# Reshaping a minibinder for a CASTOR ACT domain-containing protein

The target was a CASTOR ACT domain-containing protein from the yeast family Sporidiobolaceae, and the sequence used may be just one domain of it.

Target sequence: MATLDLSNPALELSFLPTQLSVIQLAPSRAIPPKLVEAVTSAGPDDFVSITRCPDEISVILATTLLDELYPPTAKEQPVESLGPWVAVKVKGPMDLSLTGILHELSRPLKTASVPIFASSTWNTDYVLIEERHKGAGRAALEEAGWKFAA

Starting binder, 68 residues: MKVGREIVDDLTVELYYLAPGEYLLRITDKDGNVVRQKLLENIDDSAKSVEVPFPYEGKEYEVLLRIQ

In silico complex, binder last:
Amino acid sequence: MATLDLSNPALELSFLPTQLSVIQLAPSRAIPPKLVEAVTSAGPDDFVSITRCPDEISVILATTLLDELYPPTAKEQPVESLGPWVAVKVKGPMDLSLTGILHELSRPLKTASVPIFASSTWNTDYVLIEERHKGAGRAALEEAGWKFAA
Amino acid sequence: MKVGREIVDDLTVELYYLAPGEYLLRITDKDGNVVRQKLLENIDDSAKSVEVPFPYEGKEYEVLLRIQ
Repeated sequence: MATLDLSNPALELSFLPTQLSVIQLAPSRAIPPKLVEAVTSAGPDDFVSITRCPDEISVILATTLLDELYPPTAKEQPVESLGPWVAVKVKGPMDLSLTGILHELSRPLKTASVPIFASSTWNTDYVLIEERHKGAGRAALEEAGWKFAA
Repeated sequence: MKVGREIVDDLTVELYYLAPGEYLLRITDKDGNVVRQKLLENIDDSAKSVEVPFPYEGKEYEVLLRIQ
């Protein structure tokens, strides 16, 4: 079987409720304690990601937390921020035999000209789409055969 | 401190002074969502304007922001 069976319950999609922002911090940047606290104190529907790379620190966080940490009056600012986003979660868990999930998610979104920001975890994939494209993104995924949870 | 503001189409493009040579670009859509922020570095503080290119919704914007 070369293609995904979208009736598989592990491939059910849902929107996380939290409005997210994606930001870039300089690689030498100290990570604010409140951002670390967001990771350690998150609720079940929260999404926080801090990825340190050789050339950057990439962060996905609640837009409300971004506004708290980095109001325009703050002396320190991220290199860049983009948002607001909504996360599409693949239910998971991912069996290694389920190949090409991210490819098959991204294809209808690309066809609909909906930009994405992908984030994979041990068990599943998340695809962030801009809030203003939520409706178009959902429609494109459903037309391609993906199912959303109620 | 906000030092520049332009409206282009339905976007509000603002410039904030942070420190010598450092400014924050802030772009807000018609619904009040901040869609992009960017730290601009190595800006000449004696300049009377800053030209800011950015892509948005498939269009390439180039906005001239006068520094107040």

The site centered on a target strand running from Val79 to Leu82. A proline-rich loop containing Pro72 and Gln77 led into it, Gly83 and Pro84 followed, and another loop supplied Arg132 and His133. The starting binder laid its fourth strand alongside, pairing backbone to backbone.

All structures and binding outcomes here were computed, and none has been measured. Each mutant was built on the best design so far, the incumbent, and compared with it.

## G4A + V35S

The binder's Gly4, in its first strand, had no lasting contact with the target. Val35, in the fourth, shared a backbone hydrogen bond with the target's Gly83.

The modeled complex suggested that G4A + V35S tightened binding, and this mutant became the incumbent. Ser35 kept the bond and Ala4 stayed off the interface, so their contacts did not explain the gain. Alanine might have steadied the strand by being less flexible than glycine.

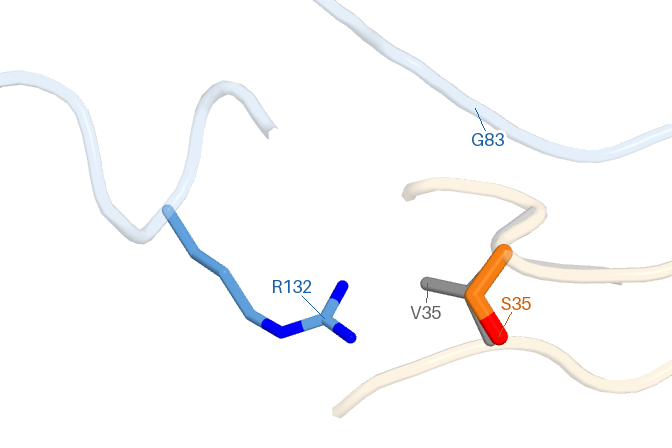
V35S near the target's Gly83 and Arg132, with the old side chain in gray, the new one in orange and target residues in blue. Only one of the repeated predictions is pictured each time, with dashes for its possible hydrogen bonds; some don't hold up in repeat predictions, and the text doesn't count them.

## N33L + S35Y

Asn33, in a binder loop, rested against the target's Pro84, while Ser35 bonded to Gly83.

Predicted binding worsened sharply. Both contacts survived, and Tyr35 also reached the target's Arg132. The ring may have crowded the strand pairing, though Leu33 could equally have been responsible.

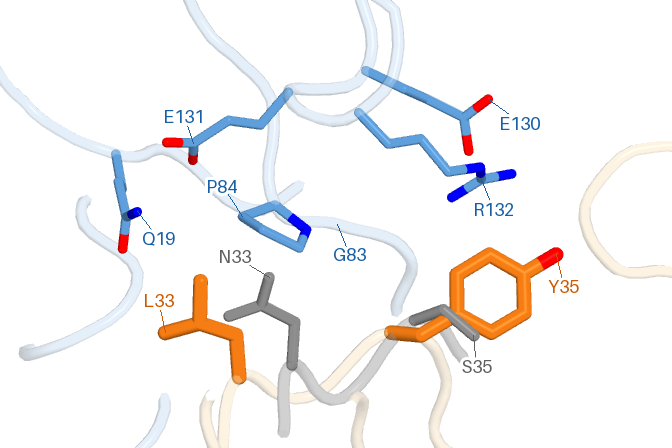
N33L + S35Y with the target's Gly83, Pro84 and Arg132.

## Y16I + S35N

Tyr16, in the binder's second strand, lay against the target's Pro72. Ser35 again held Gly83.

If tested, this mutant would be expected to finish far behind the incumbent. It could not be placed reliably on the target. Aromatic rings stack well on proline, so losing one was a plausible cause, but Asn35 was also a suspect.

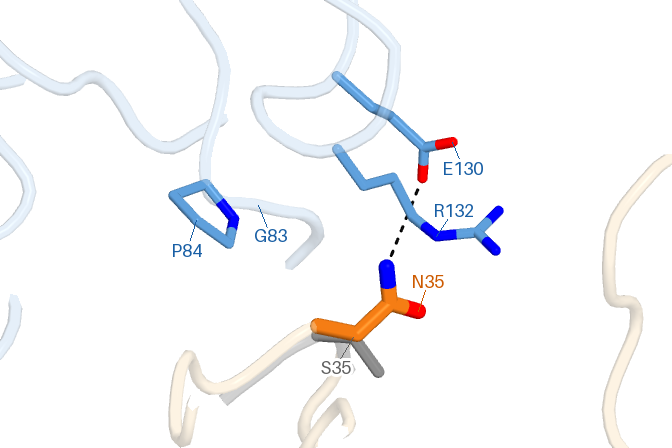
S35N beside the target's Gly83, Pro84 and Arg132.

## N33M + L39Y

Binder Asn33 touched Pro84. Leu39, in the pairing strand, met the target's Val79 through both a backbone hydrogen bond and packing.

The predicted hold was looser than the incumbent's. Met33 added a contact with the target's Glu131, and Tyr39 preserved leucine's interactions, leaving no obvious reason for the decline.

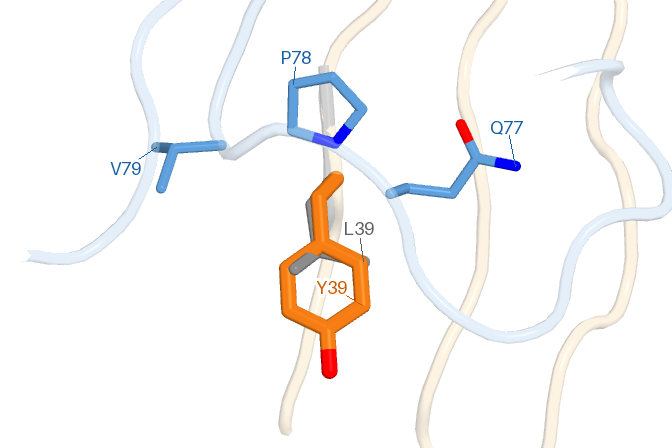
L39Y alongside the target's Gln77, Pro78 and Val79.

## L18I + S35V

Leu18, in the binder's second strand, leaned on the target's Gln77. The other swap restored the original valine opposite Gly83.

This binder was predicted to roughly match the incumbent, which stayed in place. Ile18 touched the target's Lys75 as well as Gln77, and Val35 kept its bond, but binder Gln37 lost a hydrogen bond to Ser81. The changes may have offset each other, and serine did not look essential at 35.

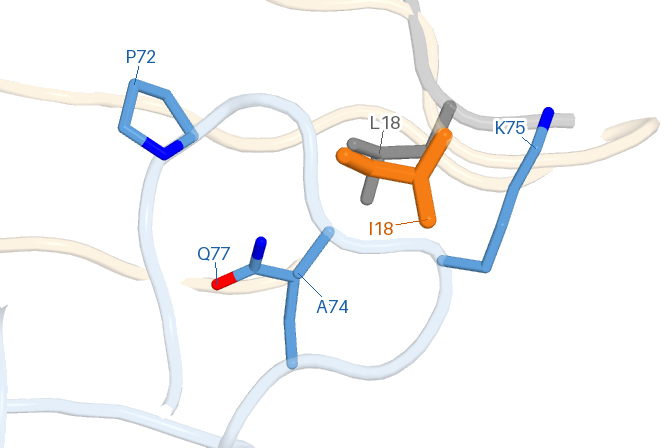
L18I near the target's Pro72, Lys75 and Gln77.

## R26M + S35N

Arg26, in the binder's third strand, sat against Pro72, and Ser35 paired with Gly83.

The mutant was expected to stick much less well than the incumbent, although both contacts remained. Asparagine, which tends to suit strands poorly, had now appeared at 35 in two large setbacks. Removing arginine's charge could also have mattered.

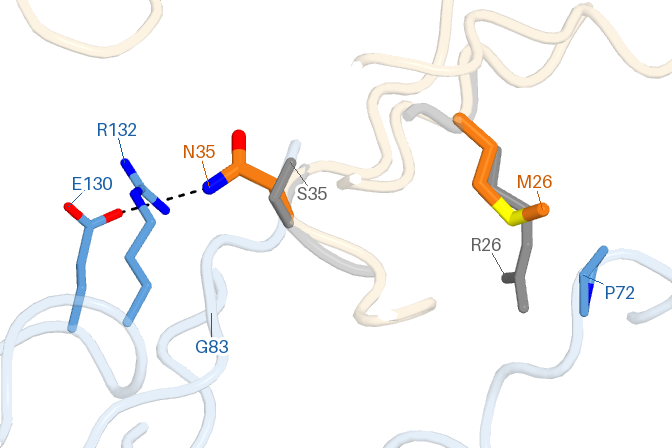
R26M + S35N with the target's Pro72, Gly83 and Arg132.

## N33V + Q37S

Binder Asn33 contacted Pro84. Gln37, midway along the pairing strand, hydrogen-bonded to the target's Ser81 through backbone and side chain.

Modeling suggested that these swaps loosened binding. Val33 still touched Pro84, while Ser37 retained only the backbone pairing. The lost bonding may have contributed, but this was also the third decline involving a hydrophobic residue at 33.

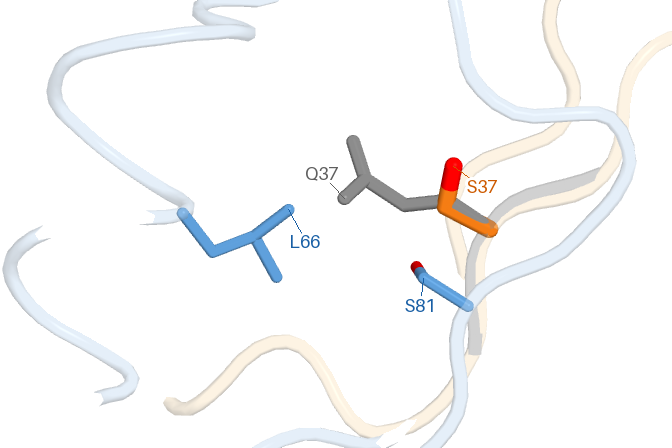
Q37S near the target's Leu66 and Ser81.

## Q37S + L39F

Both swaps fell in the binder's pairing strand, where Gln37 held Ser81 and Leu39 held Val79.

Computed binding stayed about level, and the incumbent was kept. Ser37 preserved more of the bonding to Ser81 this time, Phe39 took over leucine's contacts, and binder Leu18 slipped off Gln77. A short side chain at 37 thus seemed tolerable, at least beside an aromatic at 39.

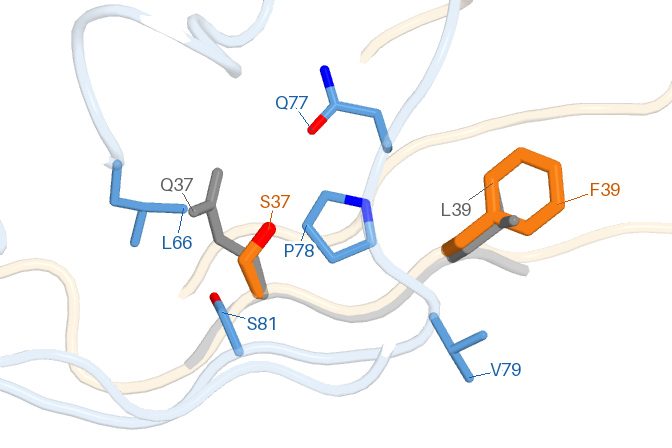
Q37S + L39F facing the target's Gln77, Val79 and Ser81.

## L39V + E57P

Binder Leu39 lay against Val79. Glu57, in a binder loop, formed a salt bridge with the target's Arg132 and a hydrogen bond with His133, while sitting near the like-charged Glu130.

In a test, this mutant would be expected to trail the incumbent badly. No dependable binding arrangement emerged. Proline cannot form a salt bridge and restricts the backbone, though the smaller Val39 may have cost packing too.

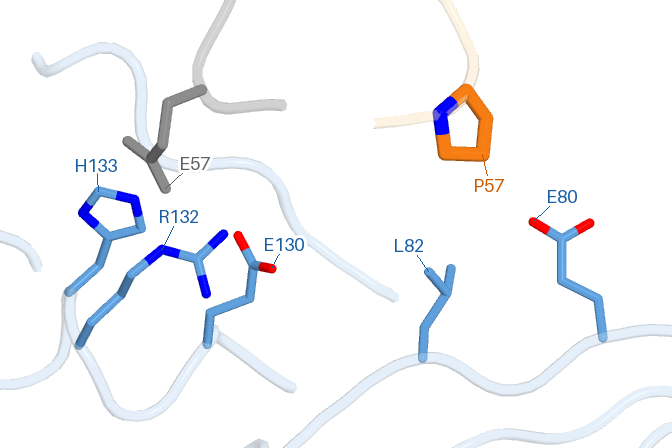
E57P laid onto the earlier design's pose, near the target's Glu130, Arg132 and His133.

## L24I + S35K

Leu24, in the binder's third strand, touched both Pro72 and Gln77. Ser35 bonded to Gly83.

The computed grip was far looser than the incumbent's, and the binder's position was uncertain. Lysine might have brought positive charge too close to the target's Arg132, but the effect of Ile24 could not be separated out.

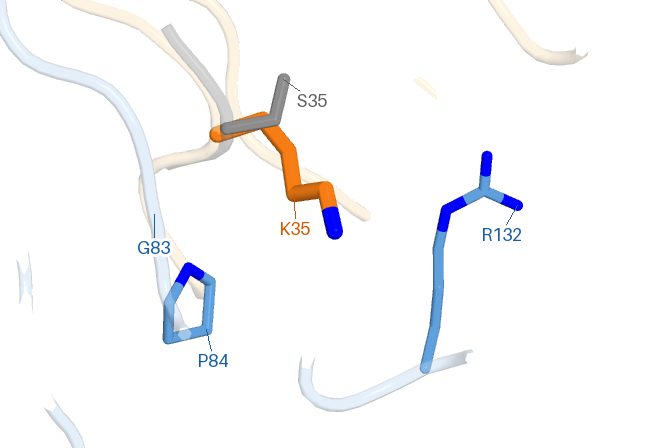
S35K near the target's Gly83, Pro84 and Arg132.

## D29Q + R36N

Asp29, in a binder loop, made no persistent target contact. Arg36, in the pairing strand, formed a salt bridge with the target's Glu80 and lay against Leu82.

This binder was predicted to underperform the incumbent by a wide margin. Gln29 only grazed the target. Asn36 kept Leu82 and hydrogen-bonded to Glu80 and the Ser81 backbone, but neutral bonds were probably a poor substitute for the charge pair.

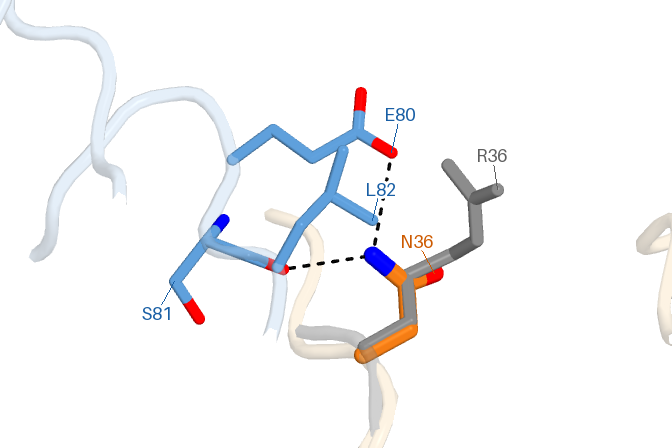
R36N opposite the target's Glu80, Ser81 and Leu82.

## Y16W + L24V

Both binder residues faced the proline-rich loop, with Tyr16 on Pro72 and Leu24 on Pro72 and Gln77.

The mutant was predicted to stick better and became the new incumbent. Trp16 covered Pro72 and Thr73, while Val24 kept leucine's partners. Perhaps the smaller residue made room for the broader ring.

Elsewhere, binder Gln37 traded a Ser81 hydrogen bond for bonds to Gln77 and the Tyr70 backbone, and Arg36 settled against Glu80. Leu18 lost its packing with Gln77, as did Leu39 with Val79.

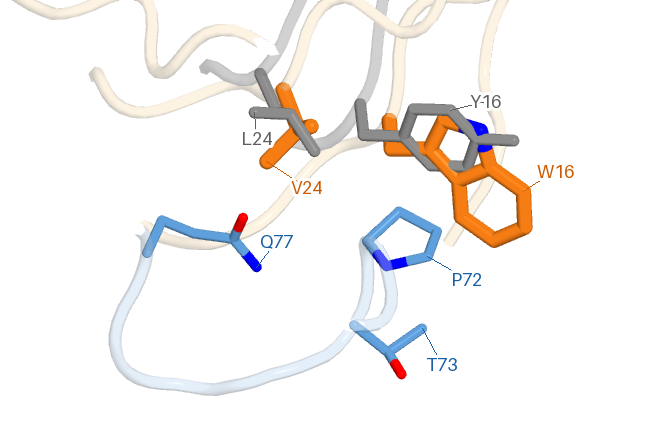
Y16W + L24V against the target's Pro72, Thr73 and Gln77.

## R36S + Y56T

Binder Arg36 engaged Glu80 and Leu82. Tyr56, in the fifth strand, lay against Arg132.

The model indicated much weaker binding. Ser36 managed only a bond to the Ser81 backbone, and Thr56 scarcely reached Arg132. The binder gained contacts with the target's Leu66 and Asp67 but let go of Pro84. Both shortened side chains had lost interactions, so either could have explained the drop.

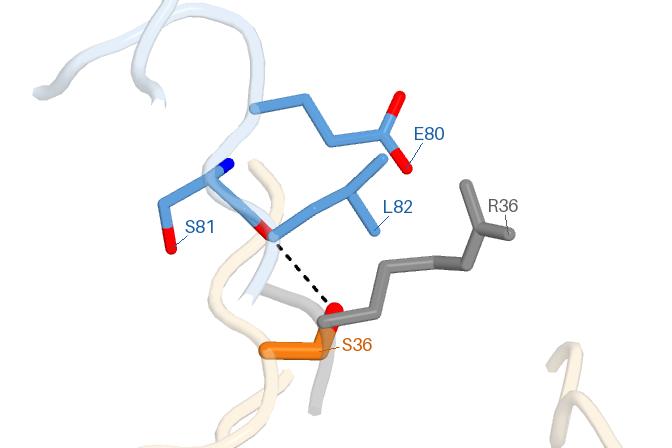
R36S beside the target's Glu80, Ser81 and Leu82.

## I43F + Y56K

Ile43, in a binder loop, had no regular target partner, while Tyr56 rested on Arg132.

Predicted binding fell steeply. Neither new residue held a contact, and the binder again shifted toward Leu66 and Asp67, away from Pro84. Seeing that shift with both threonine and lysine suggested that tyrosine's ring helped position the binder. Lysine may also have been repelled by Arg132.

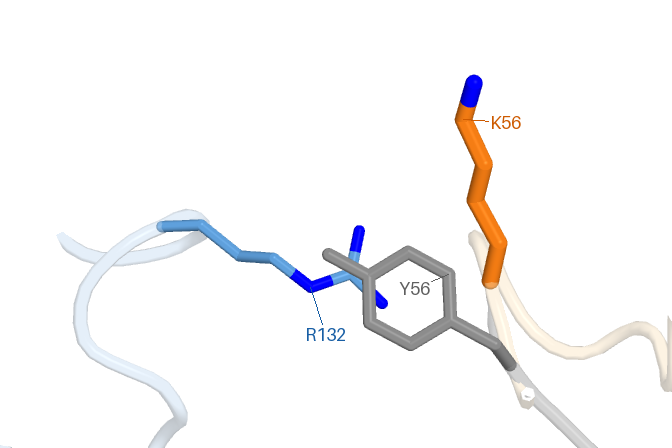
Y56K near the target's Arg132.

## L18V + E57Q

Binder Leu18 now only brushed the proline-rich loop. Glu57 still engaged Arg132 and His133.

This mutant would be expected to test well behind the incumbent, and its placement on the target was unreliable. Glutamine keeps glutamate's shape without its charge, which pointed to the missing salt bridge, although Val18 was not ruled out.

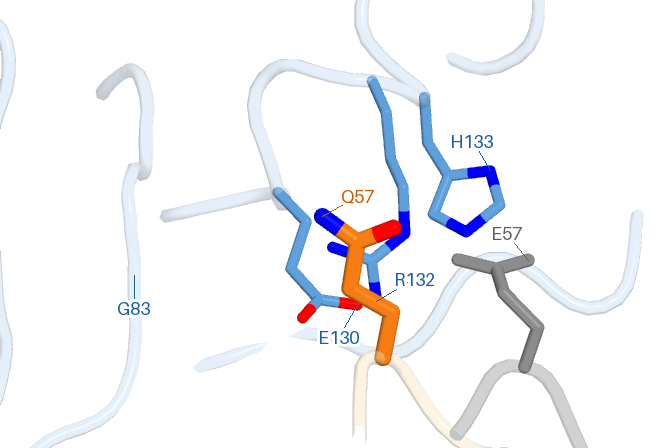
E57Q laid onto the earlier design's pose, near the target's Glu130, Arg132 and His133.

## L39Y + E57D

Binder Leu39 now leaned on Gln77 while pairing with the Val79 backbone. Glu57 held Arg132 and His133, still close to Glu130.

The predicted hold was firmer, and this mutant replaced the incumbent. Tyr39 kept leucine's contacts, and binder Leu18 came to rest on Thr73. The shorter Asp57 retained both partners without the close approach to Glu130, plausibly easing repulsion. Neither swap was tried alone, and L39Y had earlier accompanied a decline, so the credit remained uncertain.

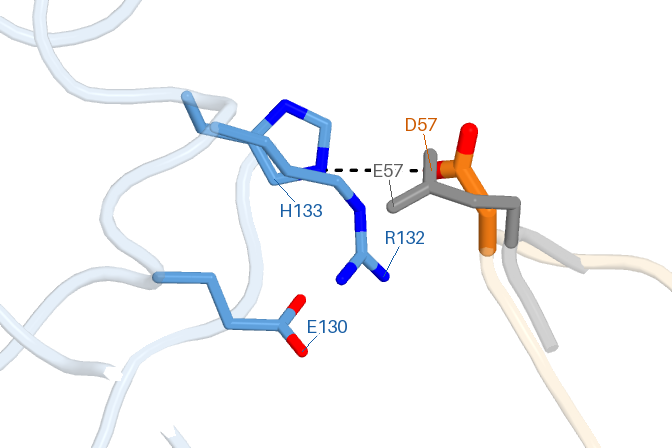
E57D among the target's Glu130, Arg132 and His133.

## What this target wants

The best design carried G4A + Y16W + L24V + V35S + L39Y + E57D. It was predicted to bind far better than the start, with a confidently modeled interface.

Final binder: MKVAREIVDDLTVELWYLAPGEYVLRITDKDGNVSRQKYLENIDDSAKSVEVPFPYDGKEYEVLLRIQ

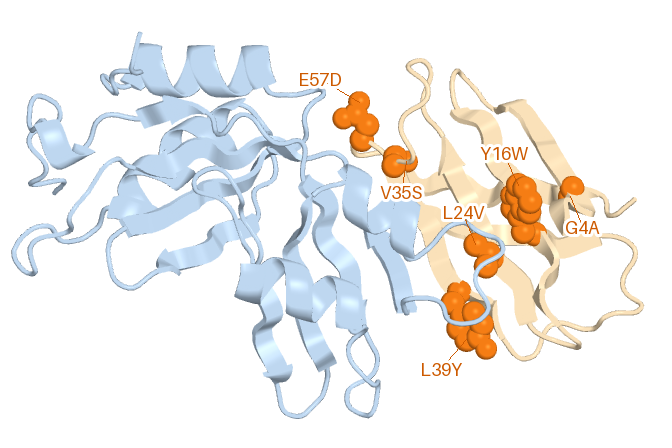
The final complex, with the target in pale blue, the binder in pale orange and side chains that differ from the start as orange spheres.

Because swaps came in pairs, preferences at single positions remain inferences. The predictions favored backbone pairing from binder positions 35, 37 and 39 to the target's Gly83, Ser81 and Val79. Position 35 did best with serine or valine, 37 with a hydrogen-bonding side chain such as glutamine, and 39 with leucine or an aromatic.

Around that pairing, they favored a broad ring at binder position 16 and a compact hydrophobe at 24 against Pro72, with Arg26 retained. Arg36 matched the target's Glu80, while Tyr56 and an acid at 57, preferably aspartate, served Arg132.

The changes to avoid, on these predictions, were neutralizing 36 or 57, removing the ring at 16 or 56, replacing Asn33 with a hydrophobe, and putting tyrosine, asparagine or lysine at 35.